# Tuning a minibinder against an SCP2 domain

The target was an SCP2 domain-containing protein from Pseudomonadota, possibly just one domain of it: MSLHPELAEHIEQAFPGRLAAPPQVAQDALTLILDNGVMLTVHYAAEDAYSLRWRTGLGPDAAEMGIDTAPTHPELATAPNHLHLDDGRVVPDPVTRVGANAAANLAALVEALLHDPLMKDKTA

The starting design was a 66-residue minibinder: SKKLSKKEKKELEKLFEKTFAKYKKQMEEEREKNGGKDLDYDSPVYKKLNGGMINAWLLYKRLMAQ

A model of the two together, with the target as the first chain:
Amino acid sequence: MSLHPELAEHIEQAFPGRLAAPPQVAQDALTLILDNGVMLTVHYAAEDAYSLRWRTGLGPDAAEMGIDTAPTHPELATAPNHLHLDDGRVVPDPVTRVGANAAANLAALVEALLHDPLMKDKTA
Amino acid sequence: SKKLSKKEKKELEKLFEKTFAKYKKQMEEEREKNGGKDLDYDSPVYKKLNGGMINAWLLYKRLMAQ
């Protein structure tokens, strides 16, 4: 069963007034638009299998970043999960933890994105 | 809910590995074309290849959970 409807409900309850539109739930995806212009696309297949991709805004200058658990970077300290920076560098994931509750991981990411969509303070 | 046999799990793992390796090889070729530098995360080529690896992973994990 898909986790996305439950995640959508959790985020609405945890971040009242911080979403620019109701969460959009599809069969295999959840889309969140935050009040600071961030668009976050969520694919959560299992506790250890997810892709969380966001754009910092709608314009052509918006940065795009993402966290995923694909086993593409086994060398990183947080493997399998890792953070893709907009310039293509891949760094340890400073936000999510494989094996944590999906709602907790997503809430931590939403909180970080509301604070700083580029995560500059977490990715020196 | 149907539990996968040991043979079925092995076949799914092989399919995932083949698909993943295909995209990984193409990504390595694109890095070489780019002077050994990583492509930007939002470039169309990177999205296609990295997205292919992510999609293969998510599908594999979804099927293994059955």
């Amino acid at each position: 069963m898909s986790l996305h409807p439950e995640l959508a409900e959790h985020i609405e309850q945890a971040f009242p007034g911080r979403l620019a539109a109701p969460p959009q739930v599809a069969q295999d995806a959840l889309t969140l638009i935050l009040d600071n212009g961030v668009m976050l696309t969520v694919h959560y297949a299992a506790e250890d299998a997810y892709s969380l991709r966001w754009r910092t805004g709608l314009g052509p200058d918006a940065a795009e970043m993402g966290i995923d658990t694909a086993p593409t970077h086994p060398e990183l300290a947080t493997a399998p999960n890792h953070l893709h920076l907009d310039d293509g560098r891949v760094v340890p994931d400073p936000v999510t933890r494989v094996g944590a509750n999906a709602a907790a991981n997503l809430a931590a990411l939403v909180e970080a994105l509301l604070h700083d969509p580029l995560m500059k303070d977490k990715t020196a | 809910s149907k539990k996968l046999s040991k043979k079925e799990k092995k076949e799914l793992e092989k399919l995932f590995e083949k698909t993943f390796a295909k995209y990984k090889k193409q990504m390595e070729e694109e890095r070489e074309k780019n002077g050994g530098k990583d492509l930007d995360y939002d470039s169309p080529v990177y999205k296609k290849l990295n997205g292919g690896m992510i999609n293969a992973w998510l599908l594999y994990k979804r099927l293994m959970a059955q």

Nobody measured binding here; every structure and outcome is a computed prediction.

The binder sat on the target with two helices and their connecting loop. Phe16 and Phe20, in its first helix, rested on target Pro71. From the loop, Tyr41 lay against target Arg53, Glu64, Met65, Gly66, His84 and Asp86. In the second helix, Trp57 covered target Thr69 to Pro71, while Leu58 met target Ala45, Ala49 and Tyr50.

Each round changed the parent sequence, meaning the best binder so far.

## Round 1

With p.Asp40Pro, p.Asp42Ala and p.Asn50Glu, the design ended up with worse predicted binding. Loop positions 40 and 42 lost touch with the target, and binder Tyr41 lost its packing and backbone hydrogen bond with target Arg53. Glu50, in the second helix, only grazed target His73 and His84.

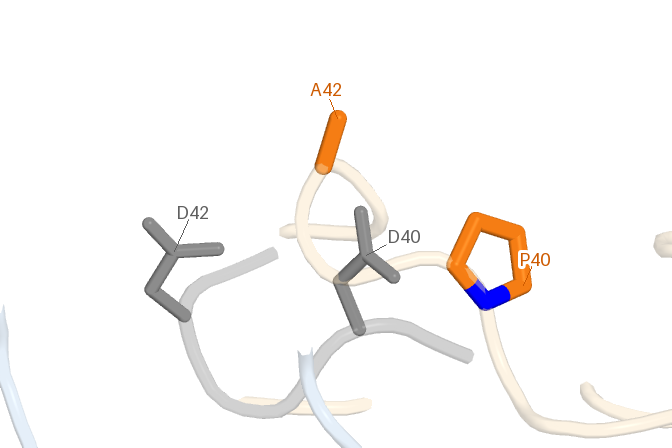
Changes p.Asp40Pro and p.Asp42Ala, with the old binder laid onto the new pose: old side chains are gray, new ones orange, and target residues, blue elsewhere, too distant to draw. The close-ups each come from a single predicted structure, whose polar contacts are dashed; the text goes by what most predictions agree on, which may be fewer bonds.

## Round 2

The mutant carried p.Phe20Leu and p.Tyr41Phe; its predicted binding was greatly diminished. The binder gave up a ring against target Pro71 and Thr72, plus the hydroxyl that hydrogen-bonded to target Arg53. It could not be placed reliably, and either loss might have mattered.

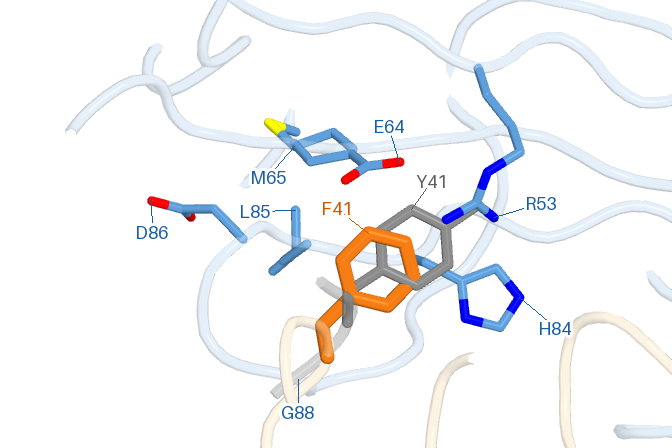
Change p.Tyr41Phe near target Arg53, Glu64, His84 and Asp86.

## Round 3

Were p.Asp38Asn and p.Tyr41Met adopted, the prediction went, the target would be held more weakly. In the binder's loop, Asn38 only brushed target Gly88. Met41 reached target His84 and Gly88 but lost the hydrogen bonds to Arg53 and Asp86. A flexible chain probably replaced the flat ring poorly.

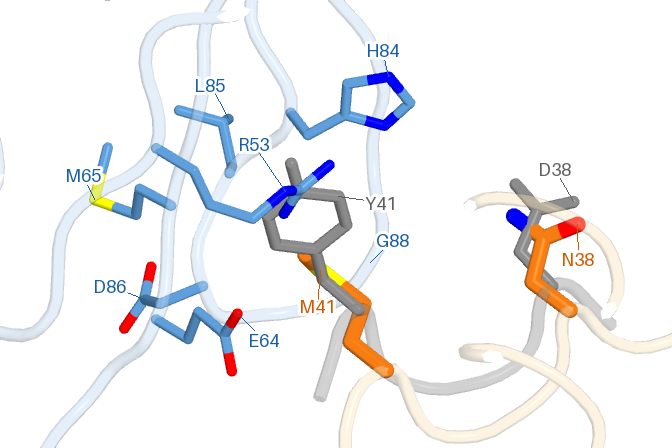
Changes p.Tyr41Met and p.Asp38Asn with target Arg53, His84, Asp86 and Gly88.

## Round 4

When p.Phe20Leu, p.Tyr41Glu and p.Leu58Ile were evaluated, the computed effect on binding was strongly unfavorable. No dependable complex emerged. Binder Glu41 would have brought negative charge near target Glu64 and Asp86, although reshaping a hydrophobic contact on each helix could also have hurt.

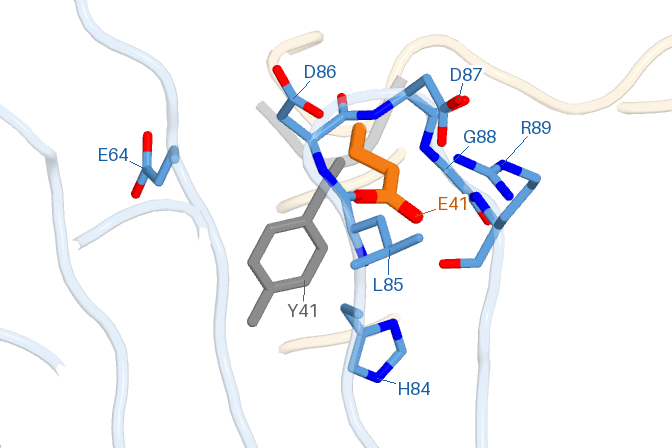
Change p.Tyr41Glu, laid onto the earlier pose, beside target Glu64, Asp86 and Asp87.

## Round 5

The variant with p.Lys22Ser, p.Glu32Lys and p.Leu59Glu was predicted to be a far worse binder than the parent sequence. Its placement became uncertain, yet none of these helical positions had steadily touched the target, so the contacts did not explain the drop.

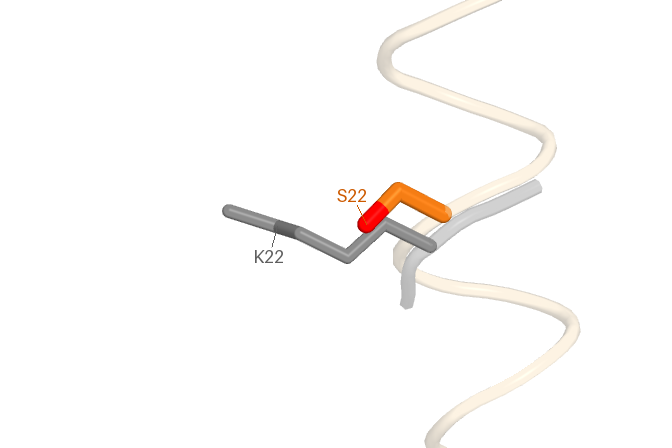
Change p.Lys22Ser, with no target residue near enough to draw.

## Round 6

Modelled with the target, the variant carrying p.Phe20Tyr, p.Asp40Ala and p.Leu58Gln seemed a much weaker binder. It found no convincing position. Besides trimming a loop residue, the changes put polar groups where the binder had packed against target Pro71 and Tyr50, and burying such groups without partners may have been costly.

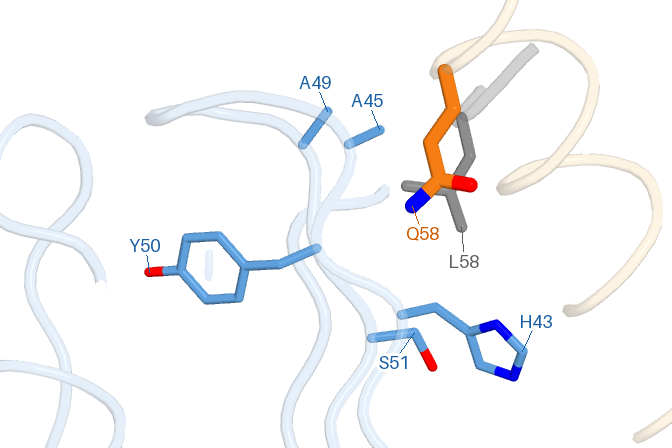
Change p.Leu58Gln beside target His43, Ala45, Ala49 and Tyr50.

## Round 7

As for p.Glu13Lys, p.Asp42Ala and p.Lys61Arg, predicted binding ended up about the same, and the parent sequence stayed. Binder Arg61, still positive, preserved the salt bridge to target Asp48. Binder Ala42 touched target Glu64 without the former like-charge pairing, while position 13 remained off the interface.

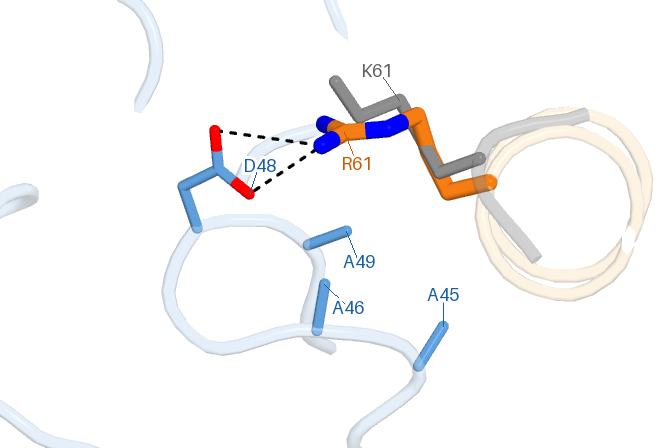
Change p.Lys61Arg near target Asp48 and Ala49.

## Round 8

This mutant combined p.Asp42Ala and p.Asn50Glu; computed binding was diminished. Binder Ala42 still met target Glu64. Binder Glu50 hydrogen-bonded to target His84, which asparagine had only skimmed, but sat near negatively charged target Asp68. Given rounds 1 and 7, the longer, acidic residue at 50 was the likelier problem.

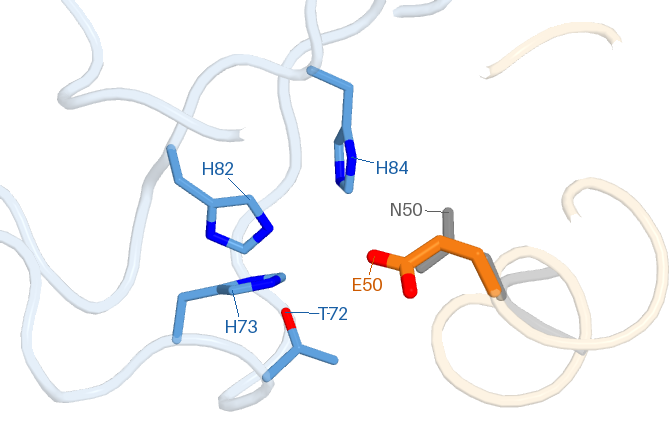
Change p.Asn50Glu among target Thr72, His73, His82 and His84.

## Round 9

Adopting p.Tyr41Asp, p.Lys47Phe and p.Ile54Phe was predicted to loosen the hold on the target greatly. The resulting arrangement was unreliable. Plausibly, adding an acid near target Glu64 while removing binder Lys47's salt bridge to it was harmful, and a ring at binder position 54 may have crowded target Asp68.

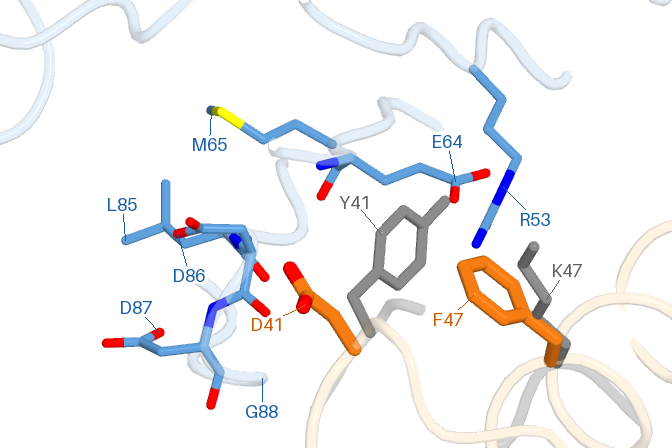
Changes p.Tyr41Asp and p.Lys47Phe, laid onto the earlier pose, near target Arg53, Glu64 and Asp86.

## Round 10

Changes p.Asp38Pro, p.Asp40Pro and p.Val45Ala were assessed together, and the predicted effect was favorable. All three entered the parent sequence. Contacts hardly moved: binder Pro38 rested on target Gly88, Pro40 skimmed the same target turn, and Ala45 stayed clear. The prolines may have stiffened the binder's loop while removing negative charge near target Asp86 and Asp87, though Pro40 had also appeared in the weaker round 1 design.

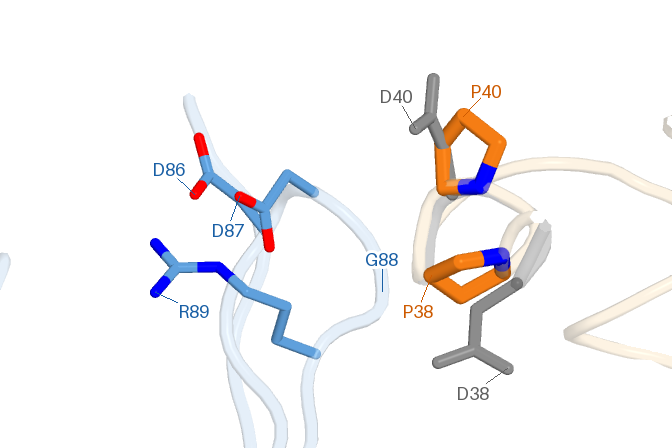
Changes p.Asp38Pro and p.Asp40Pro beside target Asp86, Asp87, Gly88 and Arg89.

## Round 11

The variant with p.Tyr41Phe, p.Asp42Ser and p.Lys61Ala was computed to bind about as well as the parent sequence, and was not kept. Binder Phe41 lost its hydrogen bonds to target Arg53 but retained its packing and backbone pairing with target Asp86, suggesting that the ring mattered most. Binder Ser42 only grazed target Glu64, and the salt bridge to target Asp48 vanished.

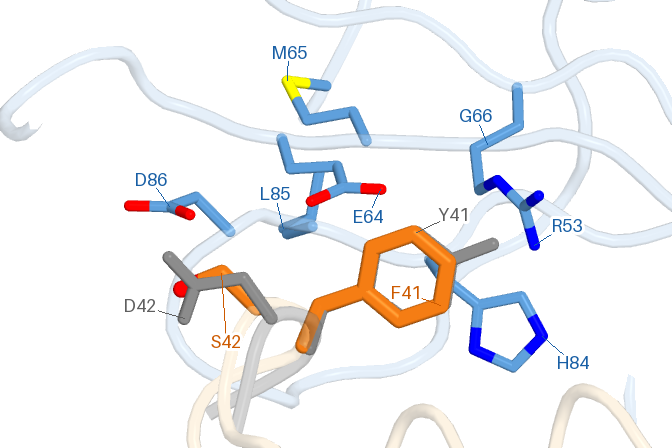
Changes p.Tyr41Phe and p.Asp42Ser with target Arg53, Glu64, His84 and Asp86.

## Round 12

In the modelled complex, the p.Asp42Ala and p.Leu59Glu variant appeared to be a stronger binder, and it became the parent sequence. Binder Ala42 kept the contact with target Glu64, perhaps with less repulsion, although earlier combinations containing it had brought no gain. Position 59, in the second helix, made no lasting contact before or after, so the credit remained unassigned.

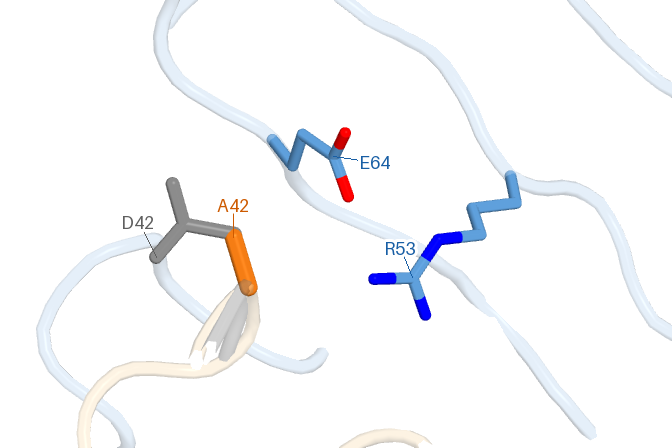
Change p.Asp42Ala next to target Arg53 and Glu64.

## Round 13

With p.Phe20Leu, p.Tyr41Phe and p.Ile54Val, expected binding ended up roughly unchanged, so the parent sequence stood. Binder Leu20 still covered target Pro71 and Thr72, binder Phe41 kept the ring's packing, and binder Val54 still met target Asp68. The first two changes had fared very badly in round 2; perhaps the revised loop made the design more forgiving.

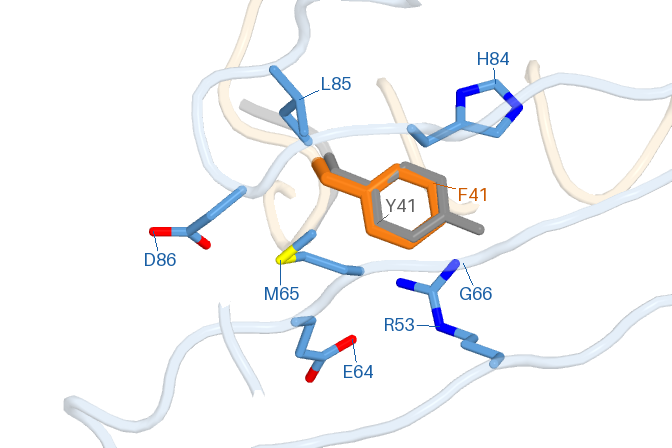
Change p.Tyr41Phe among target Arg53, Glu64, Gly66, His84 and Asp86.

## Round 14

The mutant bore p.Phe16Val, p.Lys47Arg and p.Lys61Ala; predicted binding was enhanced, and all three were carried forward. Binder Arg47 kept the salt bridge to target Glu64, despite lying near target Arg53 and Arg55. The smaller Val16 and Ala61 let go of target Pro71 and Asp48, respectively.

Elsewhere, binder Tyr23 reached target Thr72, binder Pro38 met target Arg89, and binder Tyr46 hydrogen-bonded to the backbone of target Gly88. The gain may have come from this resettling.

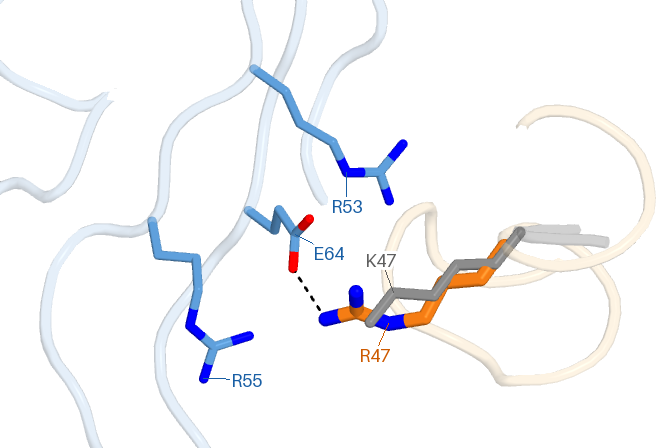
Change p.Lys47Arg with target Arg53, Arg55 and Glu64.

## Round 15

Had p.Tyr46Phe, p.Asn50Tyr and p.Arg62Met been adopted, the predicted grip would have been far weaker. Lacking a hydroxyl, binder Phe46 lost the hydrogen bonds to target His84 and Gly88, while binder Met62 scarcely reached target Ala45. Binder Tyr50 gained hydrogen bonds to target Asp68, His82 and His84, but, like glutamate earlier, may have been too large for its spot.

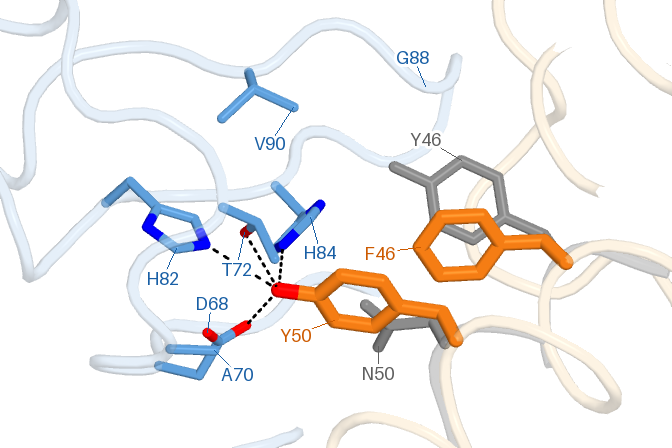
Changes p.Asn50Tyr and p.Tyr46Phe near target Asp68, His82, His84 and Gly88.

## Round 16

Changes p.Ile54Leu and p.Leu58Ser were evaluated, and the prediction was sharply unfavorable. Binder Leu54 stayed on target Asp68 and added target Ser51. However, small, polar Ser58 gave up leucine's packing against target His43, Ala49 and Tyr50. Uncovering that patch was a likely cost, though it was not tested alone.

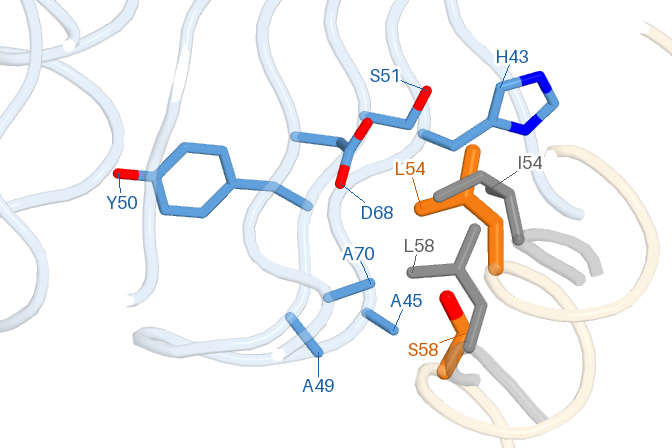
Changes p.Leu58Ser and p.Ile54Leu beside target His43, Ala49, Tyr50, Ser51 and Asp68.

## Round 17

Against this target, the variant with p.Tyr41Ile, p.Ala42Lys and p.Trp57Ile was predicted to bind far worse than the parent sequence. No trustworthy placement was found. Losing the broad rings that had covered target His84 and Pro71 probably hurt, and the effect of a lysine near target Glu64 could not be separated out.

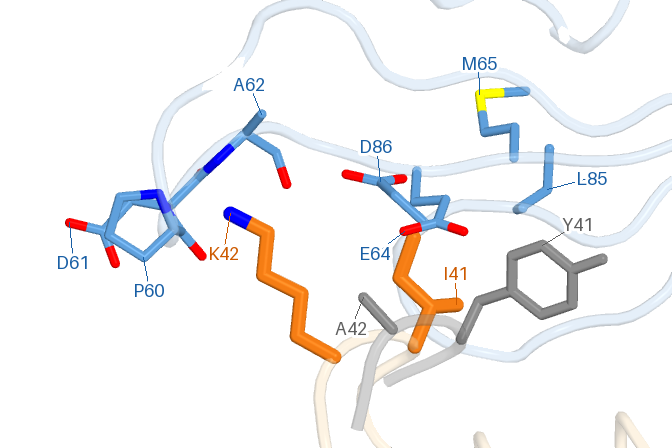
Changes p.Tyr41Ile and p.Ala42Lys, laid onto the earlier pose, near target Asp61, Glu64 and Asp86.

## The resulting design

The best design came from round 14: SKKLSKKEKKELEKLVEKTFAKYKKQMEEEREKNGGKPLPYASPAYRKLNGGMINAWLEYARLMAQ

It carried p.Phe16Val, p.Asp38Pro, p.Asp40Pro, p.Asp42Ala, p.Val45Ala, p.Lys47Arg, p.Leu59Glu and p.Lys61Ala. Its interface was confidently modelled, and its predicted binding was far better than the starting design's.

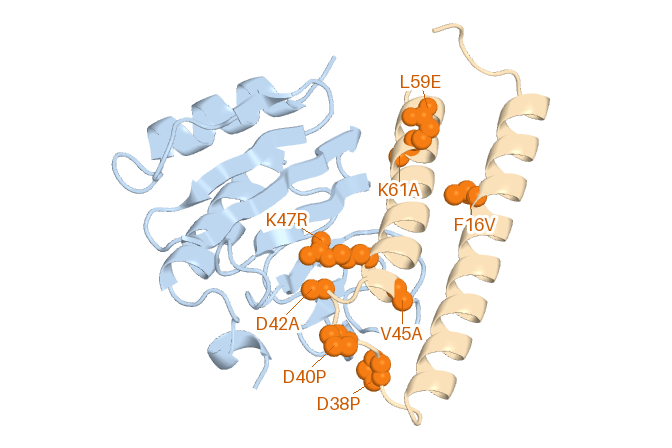
The whole final complex, with the target pale blue, the binder pale orange and side chains that differ from the start as orange spheres.

## What this target wants

The predictions favored an aromatic ring at binder position 41, lying against target Arg53, Glu64 and His84, with its backbone paired to target Asp86. Tyrosine was safest, since phenylalanine was tolerated only in improved designs. Around it, the better combinations replaced acids with proline at 38 and 40 and alanine at 42.

Along the binder's second helix, they favored Tyr46 hydrogen-bonding to target His84 and Gly88, a positive residue at 47 facing target Glu64, and an aliphatic one at 54. The better designs also kept Trp57 over target Thr69 to Pro71, Leu58 on target Ala49 and Tyr50, and a hydrophobic residue at first-helix position 20. The salt bridge from binder position 61 appeared dispensable.

Combinations with a nonaromatic residue at binder position 41, glutamate or tyrosine at 50, or a polar residue at 58 were disfavored. Because changes always came in groups, each of these preferences remained an inference.